The target is a PAS fold-4 domain-containing protein from Paenibacillus, possibly one domain of it: MTEIISAHQATQNLSRGFAIIDPEGVVQAVNPVLIQQTVDLGLSPVWSSIGFNMLERLKEGPYPKFSPPHTFRQLFRHFRSVLRGCAPFFAMEFTIDTPSRRSLVLELSPFIHPFSSQVEGLLLTLTDITFYKALENSLRTALGEVRTLRGLLPICAVCKKIKDEANHWTLIEEYLIRHTHAEFTHDICPDCIRTLYPEYSSILDAPDKTSDTD
The binder is a minibinder of 72 residues, and its starting sequence is: SKMTNEEKYKELQRLTREAEKAKKEGDSKETYRLAIKAFAIQDYLSAAGYLTPQESADYVAILYPLWASRNQ

Here is the predicted structure of the unmutated complex.
């Protein structure tokens, strides 16, 4: 029991793949998570193999296809930049759809000599963030279902109807009821009373009556 | 310094044969070294569409045990 629980905990704590890469771009060490991730991504096992010169392979295409489409070219540029000491680190997200949709973060961190500031190697890490992306997408969908009025609303300059997303011209009250939690009552404002019913305009100037008449 | 895909394919065949020979001779370090070079070329040619999916799978099946010998 305890040994099984401890191995399970260690597997969950080691969900991040690692490779140690020397200044020439050669893989010097990998962990089992990275080896499995290479398989899961549909990549040749060579990408997680000790002795593989990753920098040389990255120099020229063609590359395995990932999303977004320039993933490997961007990786080469920053791999070289971090190795030369021109950047302090690099991180990128990418997605692969086969055999199942996965979202990952790749990170490059230098090992820097404390006195010369020369880069002595790289730590490459690969983290599966598929669960967090699914949560983020669910949150984005839920926020999109919250009804709010934002941005420019196309309104008719004459009749003041609003053009909805189905290209139908709709009364502003109907639009607001559908797109917000608003409810309406109707009254006539004092300016319109004075204009349309001038004989009643004196009521607007009369003192307010407080008596209840049933 | 650019090799054509045909030249790379010949190099893949050569490295694969040499890796298999090194394995039969019991030289695990040389087997692994050659297998890694062959694997890198196979990866390139597969991405280039020069190998059919079956040819790619065939070379992976040959090279994977040779690559794994380092862990023995």
């Amino acid at each position: 029991m305890t040994e099984i629980i401890s191995a399970h905990q260690a597997t969950q704590n080691l969900s991040r793949g690692f490779a140690i890469i020397d200044p020439e771009g050669v893989v010097q060490a990998v962990n089992p998570v990275l080896i499995q991730q290479t398989v899961d991504l549909g990549l040749s096992p060579v990408w997680s193999s000790i002795g593989f010169n990753m920098l040389e392979r990255l120099k020229e295409g063609p590359y395995p296809k990932f999303s977004p489409p320039h993933t490997f070219r961007q990786l080469f540029r920053h791999f070289r930049s971090v190795l030369r000491g021109c950047a302090p680190f690099f991180a990128m997200e990418f997605t692969i759809d086969t055999p199942s949709r996965r979202s990952l973060v790749l990170e490059l961190s230098p090992f820097i000599h404390p006195f010369s500031s020369q880069v002595e190697g790289l730590l490459l890490t690969l983290t599966d963030i598929t669960f967090y992306k699914a949560l983020e997408n669910s949150l984005r969908t839920a926020l999109g279902e919250v009804r709010t009025l934002r941005g420019l609303l196309p309104i008719c300059a004459v009749c003041k109807k609003i053009k909805d997303e189905a290209n139908h011209w709709t009364l502003i009250e109907e639009y607001l009821i559908r797109h917000t939690h608003a409810e309406f009552t109707h009254d006539i404002c004092p300016d319109c009373i004075r204009t349309l019913y001038p004989e009643y305009s004196s009521i607007l100037d009369a003192p307010d009556k407080t008596s209840d008449t049933d | 310094s650019k090799m054509t895909n045909e030249e790379k394919y010949k190099e893949l065949q050569r490295l694969t044969r040499e890796a298999e020979k090194a394995k039969k001779e019991g030289d695990s370090k040389e087997t692994y070294r050659l297998a890694i070079k062959a694997f890198a070329i196979q990866d390139y040619l597969s991405a280039a569409g020069y190998l059919t999916p079956q040819e790619s799978a065939d070379y992976v099946a040959i090279l994977y045990p040779l690559w794994a010998s380092r862990n023995q």

PAS domains are common sensory modules in bacterial signaling proteins. Every structure here is a computer model, and every binding effect is predicted by scoring modeled interfaces, not measured.

The site on the target combines helix residues (I35, P45, V46, W47 and R57) with loop residues (S44, S49 to F52, and E60 to P64). Most of it is nonpolar, with prolines at P45, P62 and P64, but R57 and E60 add one positive and one negative charge. The binder meets it mainly with its second helix. Near the start of the contact surface, Y32 packs against I50 and hydrogen-bonds to its backbone, while I36 lies against V46 and F52. F39 covers P45 and V46, and A40 touches F52. Further along, D43 forms a salt bridge with R57 and a hydrogen bond with W47, Y44 reaches R57 and P62, and A47 and A48 sit close to P62. The third helix adds Y64, against P45, and W67, which packs on S49 and hydrogen-bonds to it. Each variant below is compared with the parent sequence, meaning the best design so far.

The first variant is F39N, in the middle of the second helix. The effect of F39N on predicted binding, judged against the parent sequence, is a reduction. In the parent, the binder's F39 lies against the target's P45 and V46. The model places N39 without confidence, so no dependable contact replaces the lost one. A likely reason is that a small, polar side chain has little to offer two nonpolar residues. The parent sequence stays as it was.

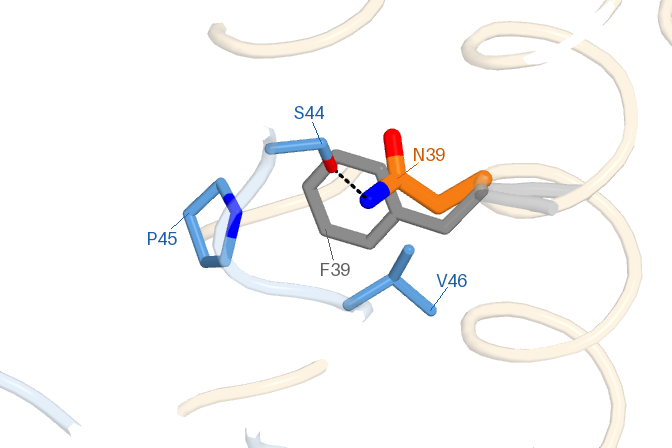
F39N, with the old side chain in gray, the new one in orange and the target's S44, P45 and V46 in blue. The close-ups each come from a single predicted structure, whose polar contacts are dashed; the description keeps to bonds found in a majority of the models.

The next variant, F39Q, puts a longer polar side chain at the same position. Of the two, the parent sequence and the F39Q variant, the better predicted binder of the target is the parent, by a wide margin. Again the contact with P45 and V46 gives way to a side chain whose position the model cannot settle. Glutamine is larger than asparagine, so added length does not rescue a polar group here; the shared polarity is the probable problem. F39 is kept.

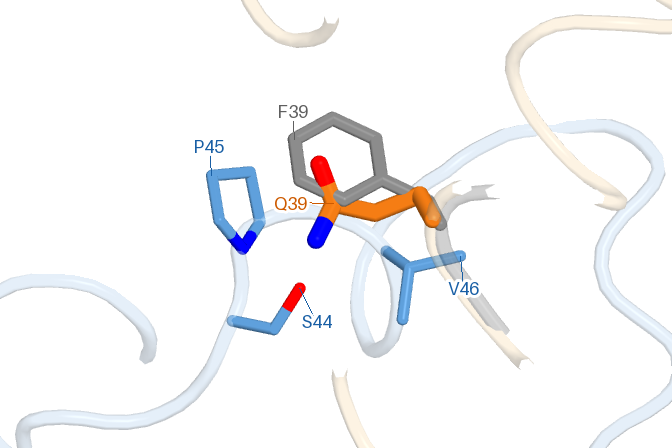
F39Q, laid onto the earlier design's pose, beside the target's S44, P45 and V46.

Y44L moves one turn along the second helix, to a tyrosine that touches the target's R57 and P62. When Y44L is modeled, the complex with the target is predicted to be essentially unaffected. L44 still packs against R57 but no longer reaches P62. Leucine has no ring or hydroxyl, yet it is bulky and nonpolar, which may be enough to make up for the missing contact. With no predicted gain, the parent sequence is retained.

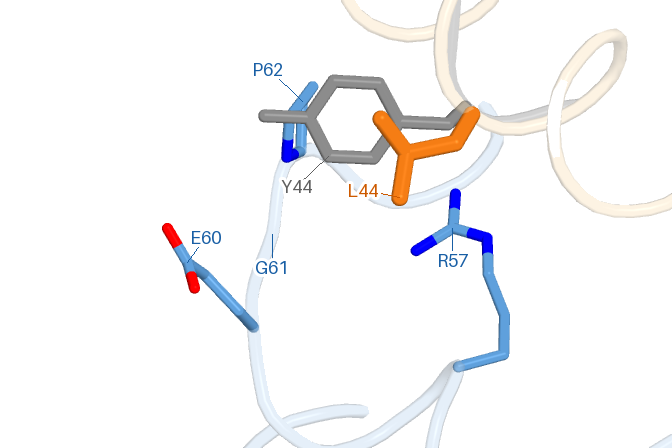
Y44L, with the target's R57, E60, G61 and P62.

Y44E places a negative charge at that position. The modeled complex suggests that Y44E, versus the parent sequence, loosens binding to the target. On charge alone, an acid near R57 might look attractive, but the model finds no reliable position for E44, and the contacts of Y44 with R57 and P62 are not replaced. One plausible reason is that E60, also negative, lies nearby and would repel it. Y44 remains in the parent sequence.

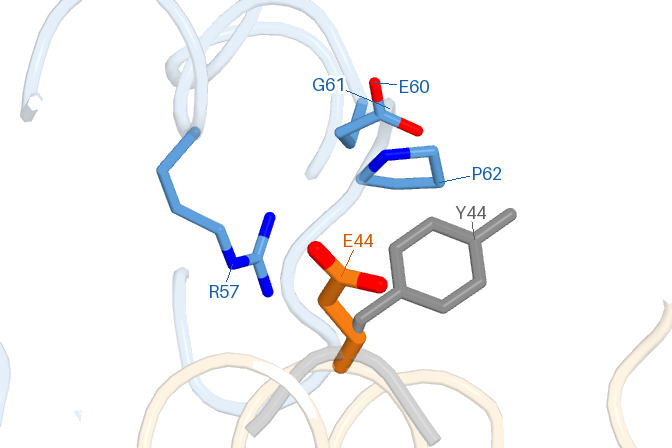
Y44E, with the target's R57, E60, G61 and P62.

A47G trims a side chain near the end of the second helix, where A47 packs against the target's P62 and Y63. If A47G is introduced into the binder, binding to the target is expected to weaken. Glycine has no side chain beyond a hydrogen, and the model shows no dependable contact from G47. The loss of the methyl group probably matters, and glycine also tends to make a helix more flexible. The change is not carried forward.

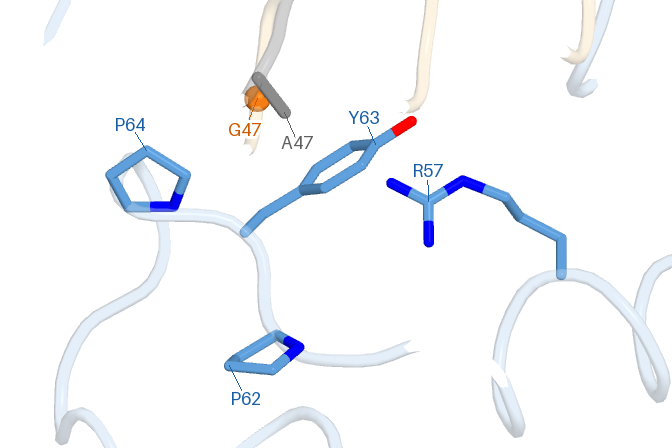
A47G, beside the target's R57, P62, Y63 and P64.

V60A lies on the third helix, at a position with no steady contact with the target. The effect of V60A on predicted binding, judged against the parent sequence, is an improvement. Neither V60 nor A60 makes a steady target contact, so the interface does not explain the result. Alanine favors helices more than valine does, so the benefit may come from the binder's own structure, though this is only an inference. V60A is carried forward, and the parent sequence now contains it.

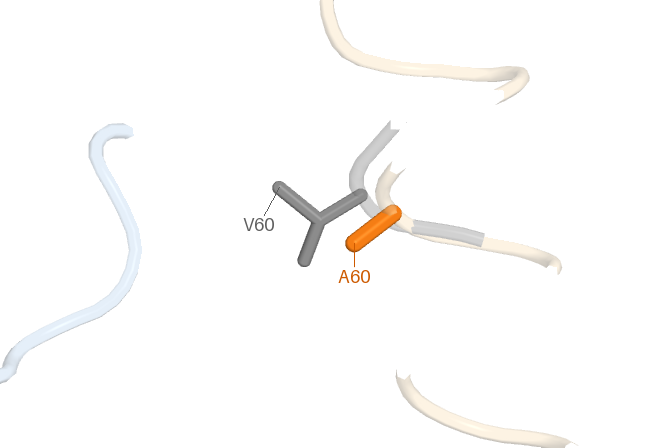
V60A on the binder's third helix, where no target residue is close enough to be drawn.

A47N returns to the position beside P62 and Y63, this time with a larger, polar side chain. Of the two, the parent sequence and the A47N variant, the better predicted binder is the parent. This happens even though N47 keeps both contacts and adds a hydrogen bond to the backbone of the target's K65. Elsewhere, the binder's D43 loses its packing against W47. The extra bulk may disturb the neighboring fit, at a cost that one new hydrogen bond does not repay. A47 stays.

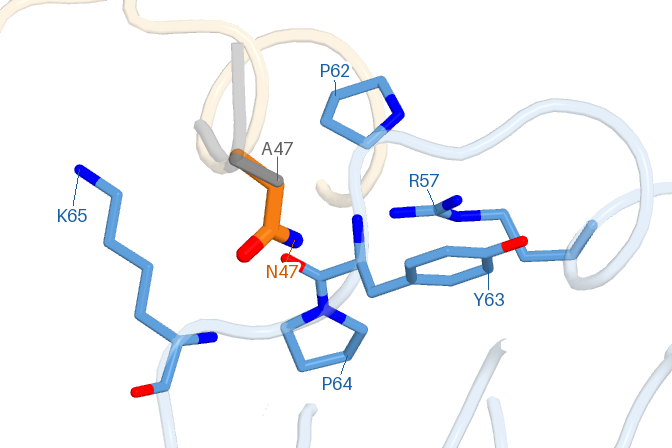
A47N, with the target's R57, P62, Y63, P64 and K65.

F39L revisits the position facing P45 and V46 with a smaller side chain that is still nonpolar. When F39L is modeled, the complex with the target is predicted to be stabilized. L39 keeps its packing against V46 but gives up the contact with P45, so the gain does not come from touching more residues. Leucine may simply suit the space better than the bulkier phenylalanine while keeping the nonpolar character that asparagine and glutamine lack. F39L joins V60A in the parent sequence.

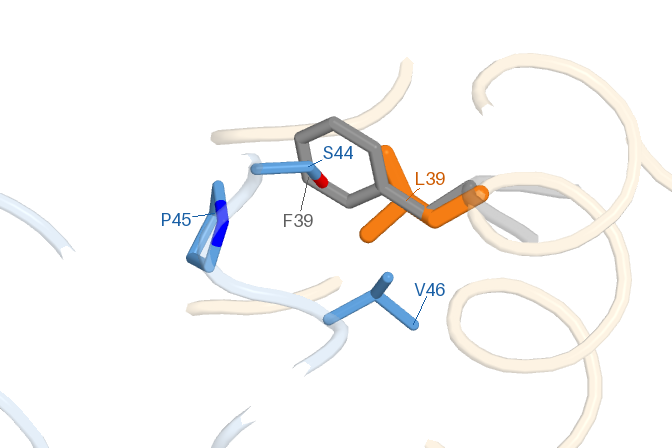
F39L, beside the target's S44, P45 and V46.

Y59F removes a hydroxyl group from the third helix, next to the already changed position 60. The modeled complex suggests that Y59F, versus the parent sequence, does not change binding to the target appreciably. Neither Y59 nor F59 has a steady target contact, which fits the small effect: the lost hydroxyl was not serving the interface directly. The parent sequence keeps Y59.

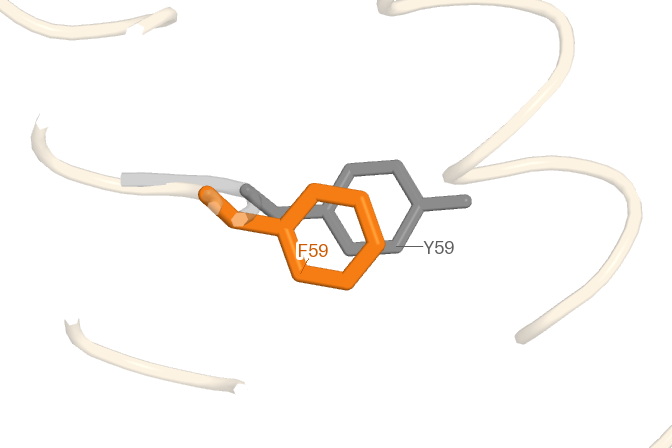
Y59F on the third helix, where no target residue is close enough to be drawn.

Y44N brings a short polar side chain to position 44, where the tyrosine in the current parent touches the target's R57, E60 and P62. If Y44N is introduced into the binder, binding to the target is predicted to weaken. N44 retains only the contact with R57. Asparagine is much smaller than tyrosine and has no ring, so it probably covers too little of this surface. Y44 is kept.

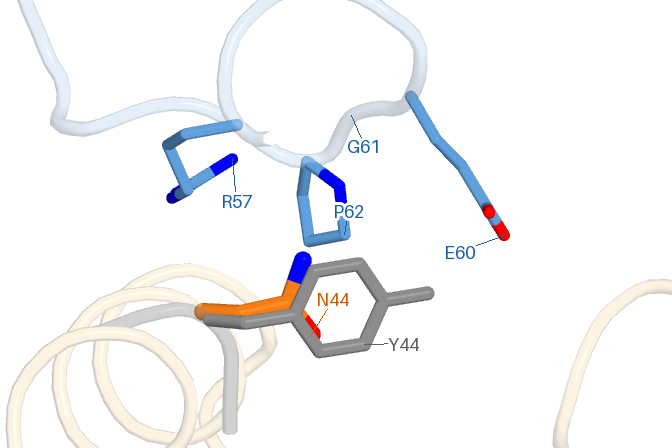
Y44N, with the target's R57, E60, G61 and P62.

Y44V tests a small side chain that is nonpolar instead. The effect of Y44V on predicted binding, judged against the parent sequence, is a reduction. Like N44, V44 holds on to R57 and loses E60 and P62. L44 also touched only R57, in an earlier parent, yet came out about even, so the list of contacts alone does not separate these variants. Size is a reasonable explanation, since valine is shorter than leucine. The parent sequence is unchanged.

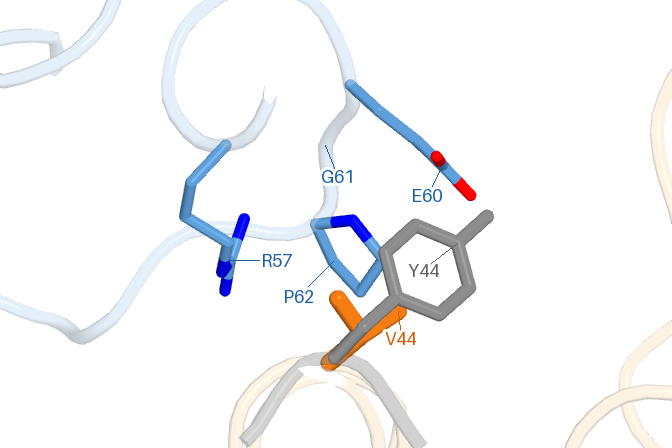
Y44V, with the target's R57, E60, G61 and P62.

Y64F removes only the hydroxyl from a third-helix tyrosine that packs against the target's P45. Of the two, the parent sequence and the Y64F variant, the better predicted binder is the parent, by a large margin. The contacts do not explain this. F64 still packs against P45, and elsewhere Y44 gains packing and a backbone hydrogen bond at G61, while W67 packs on S49. The hydroxyl evidently matters to the prediction, perhaps because it is polar, but its role is not visible in the contacts. Y64 stays.

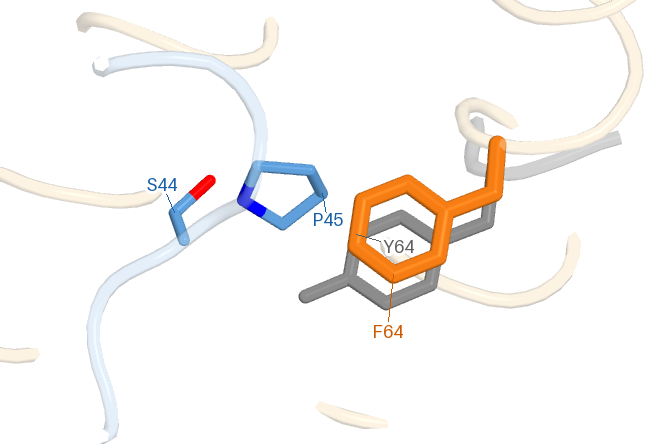
Y64F, beside the target's S44 and P45.

A40M replaces a small side chain facing the target's F52 with a long, flexible one. When A40M is modeled, the complex with the target is predicted to be destabilized. Yet M40 touches R57 as well as F52, Y44 gains packing on G61, and A47 gains packing on P64. More contacts do not mean better predicted binding here, and crowding from the larger side chain is a possible reason. A40 is retained.

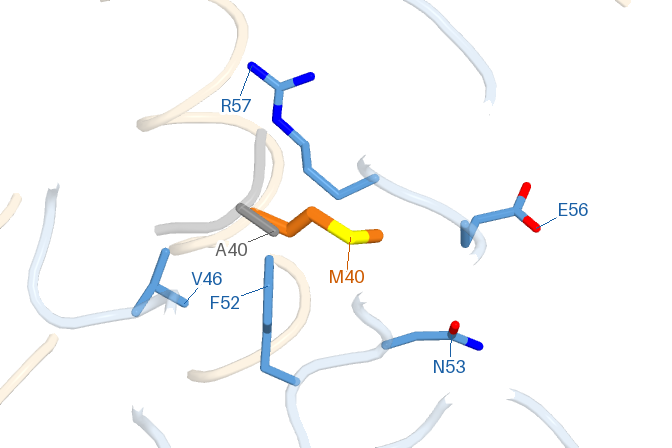
A40M, with the target's V46, F52, N53, E56 and R57.

K8T is on the first helix, at the edge of the interface, where K8 comes only marginally within reach of the target's E60. The modeled complex suggests that K8T, versus the parent sequence, greatly loosens binding to the target. T8 has no steady target contact. Lysine is positively charged and E60 negative, so losing that attraction is the likely reason, although the effect is large for so slight a contact. K8 stays in place.

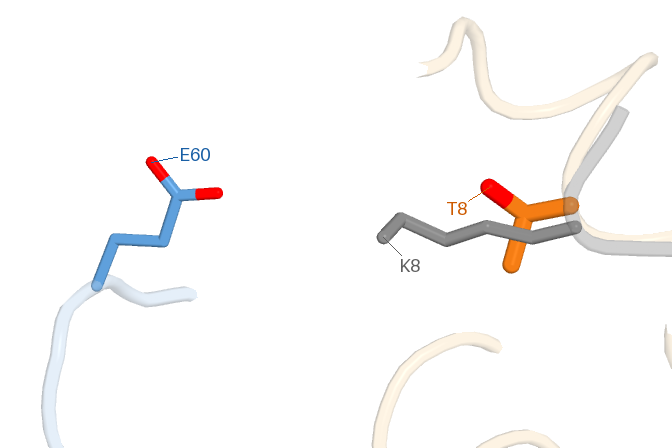
K8T, beside the target's E60.

I36V shortens a nonpolar side chain on the second helix by one carbon. If I36V is introduced into the binder, binding to the target is predicted to improve greatly. In the current parent, I36 packs against G51; V36 packs against S49 and F52 instead, and W67 on the third helix gains a contact with I35. The slightly smaller side chain may allow a better fit while staying nonpolar. I36V is carried forward, joining V60A and F39L.

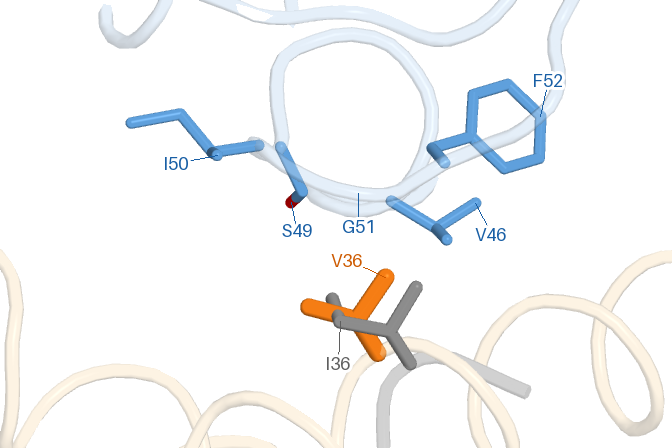
I36V, with the target's V46, S49, I50, G51 and F52.

L39I exchanges the leucine at position 39 for a side chain with the same atoms arranged differently. The effect of L39I on predicted binding, judged against the parent sequence, is a reduction. I39 still packs against V46, and D43 gains packing on S44, so the contacts do not account for the loss. Isoleucine branches closer to the backbone than leucine, and that difference in shape may be what matters. L39 remains.

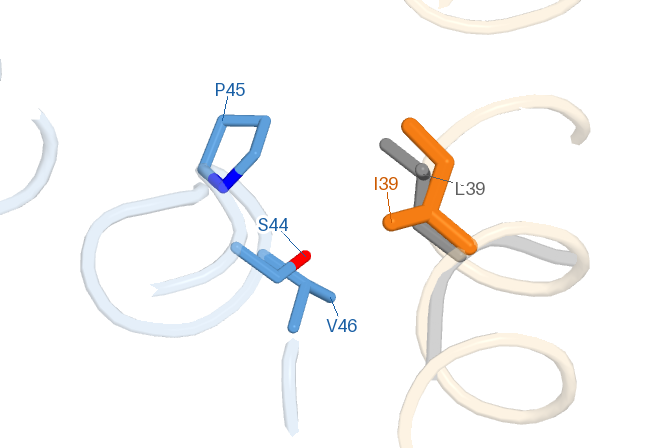
L39I, beside the target's S44, P45 and V46.

A48S adds a hydroxyl near the end of the second helix, where A48 packs against the target's P62. Of the two, the parent sequence and the A48S variant, neither is clearly the better predicted binder. S48 keeps the contact with P62 and forms no new hydrogen bond with the target. Serine is nearly as small as alanine, which probably explains why so little changes. The parent sequence keeps A48.

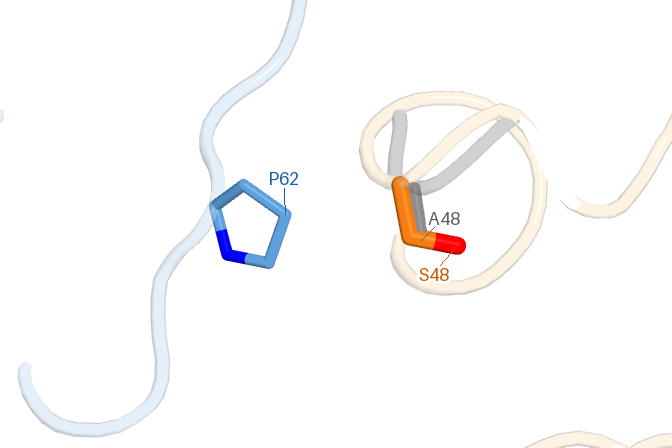
A48S, beside the target's P62.

The overall best design carries V60A, F39L and I36V, and its predicted binding is far better than that of the starting design: SKMTNEEKYKELQRLTREAEKAKKEGDSKETYRLAVKALAIQDYLSAAGYLTPQESADYAAILYPLWASRNQ

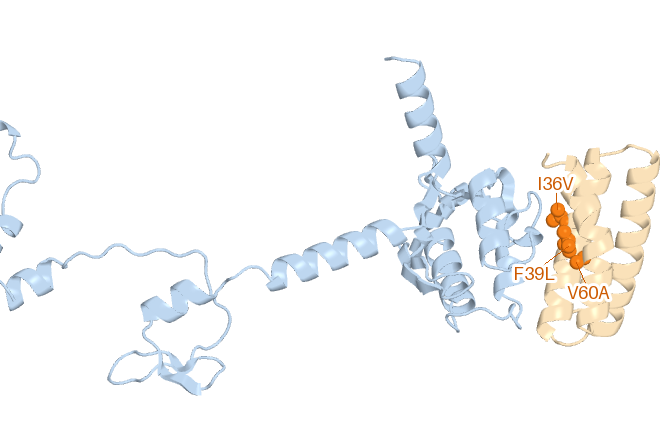
The whole complex, with the target in pale blue, the binder in pale orange and the side chains that differ from the start as orange spheres.

What this target wants, according to the predictions, is a mostly nonpolar second helix with closely matched side chains. Position 39, facing V46, favors leucine; phenylalanine is second to it, isoleucine falls short of it, and polar asparagine and glutamine are best avoided. Position 36 favors valine over isoleucine. Position 44, near R57, E60 and P62, favors a large side chain: tyrosine serves well and leucine may do equally well, while valine, asparagine and glutamate do not. Small residues suit the places where the helix runs close to the target. Alanine is favored at 40 over methionine and at 47 over glycine or asparagine, while 48 accepts alanine or serine.

Outside that helix, the predictions favor a lysine at position 8, which forms a salt bridge with E60 in the final model, and a tyrosine at 64, for reasons the contacts leave open. Alanine at 60 helps without touching the target. Y32, D43 and W67 also make prominent contacts, with I50, with W47 and R57, and with I35, P45 and S49, but they were never varied, so their importance is presumed, not tested. The broader lesson is to value fit over the number of contacts, since A47N and A40M both gained contacts and were still predicted to bind less well.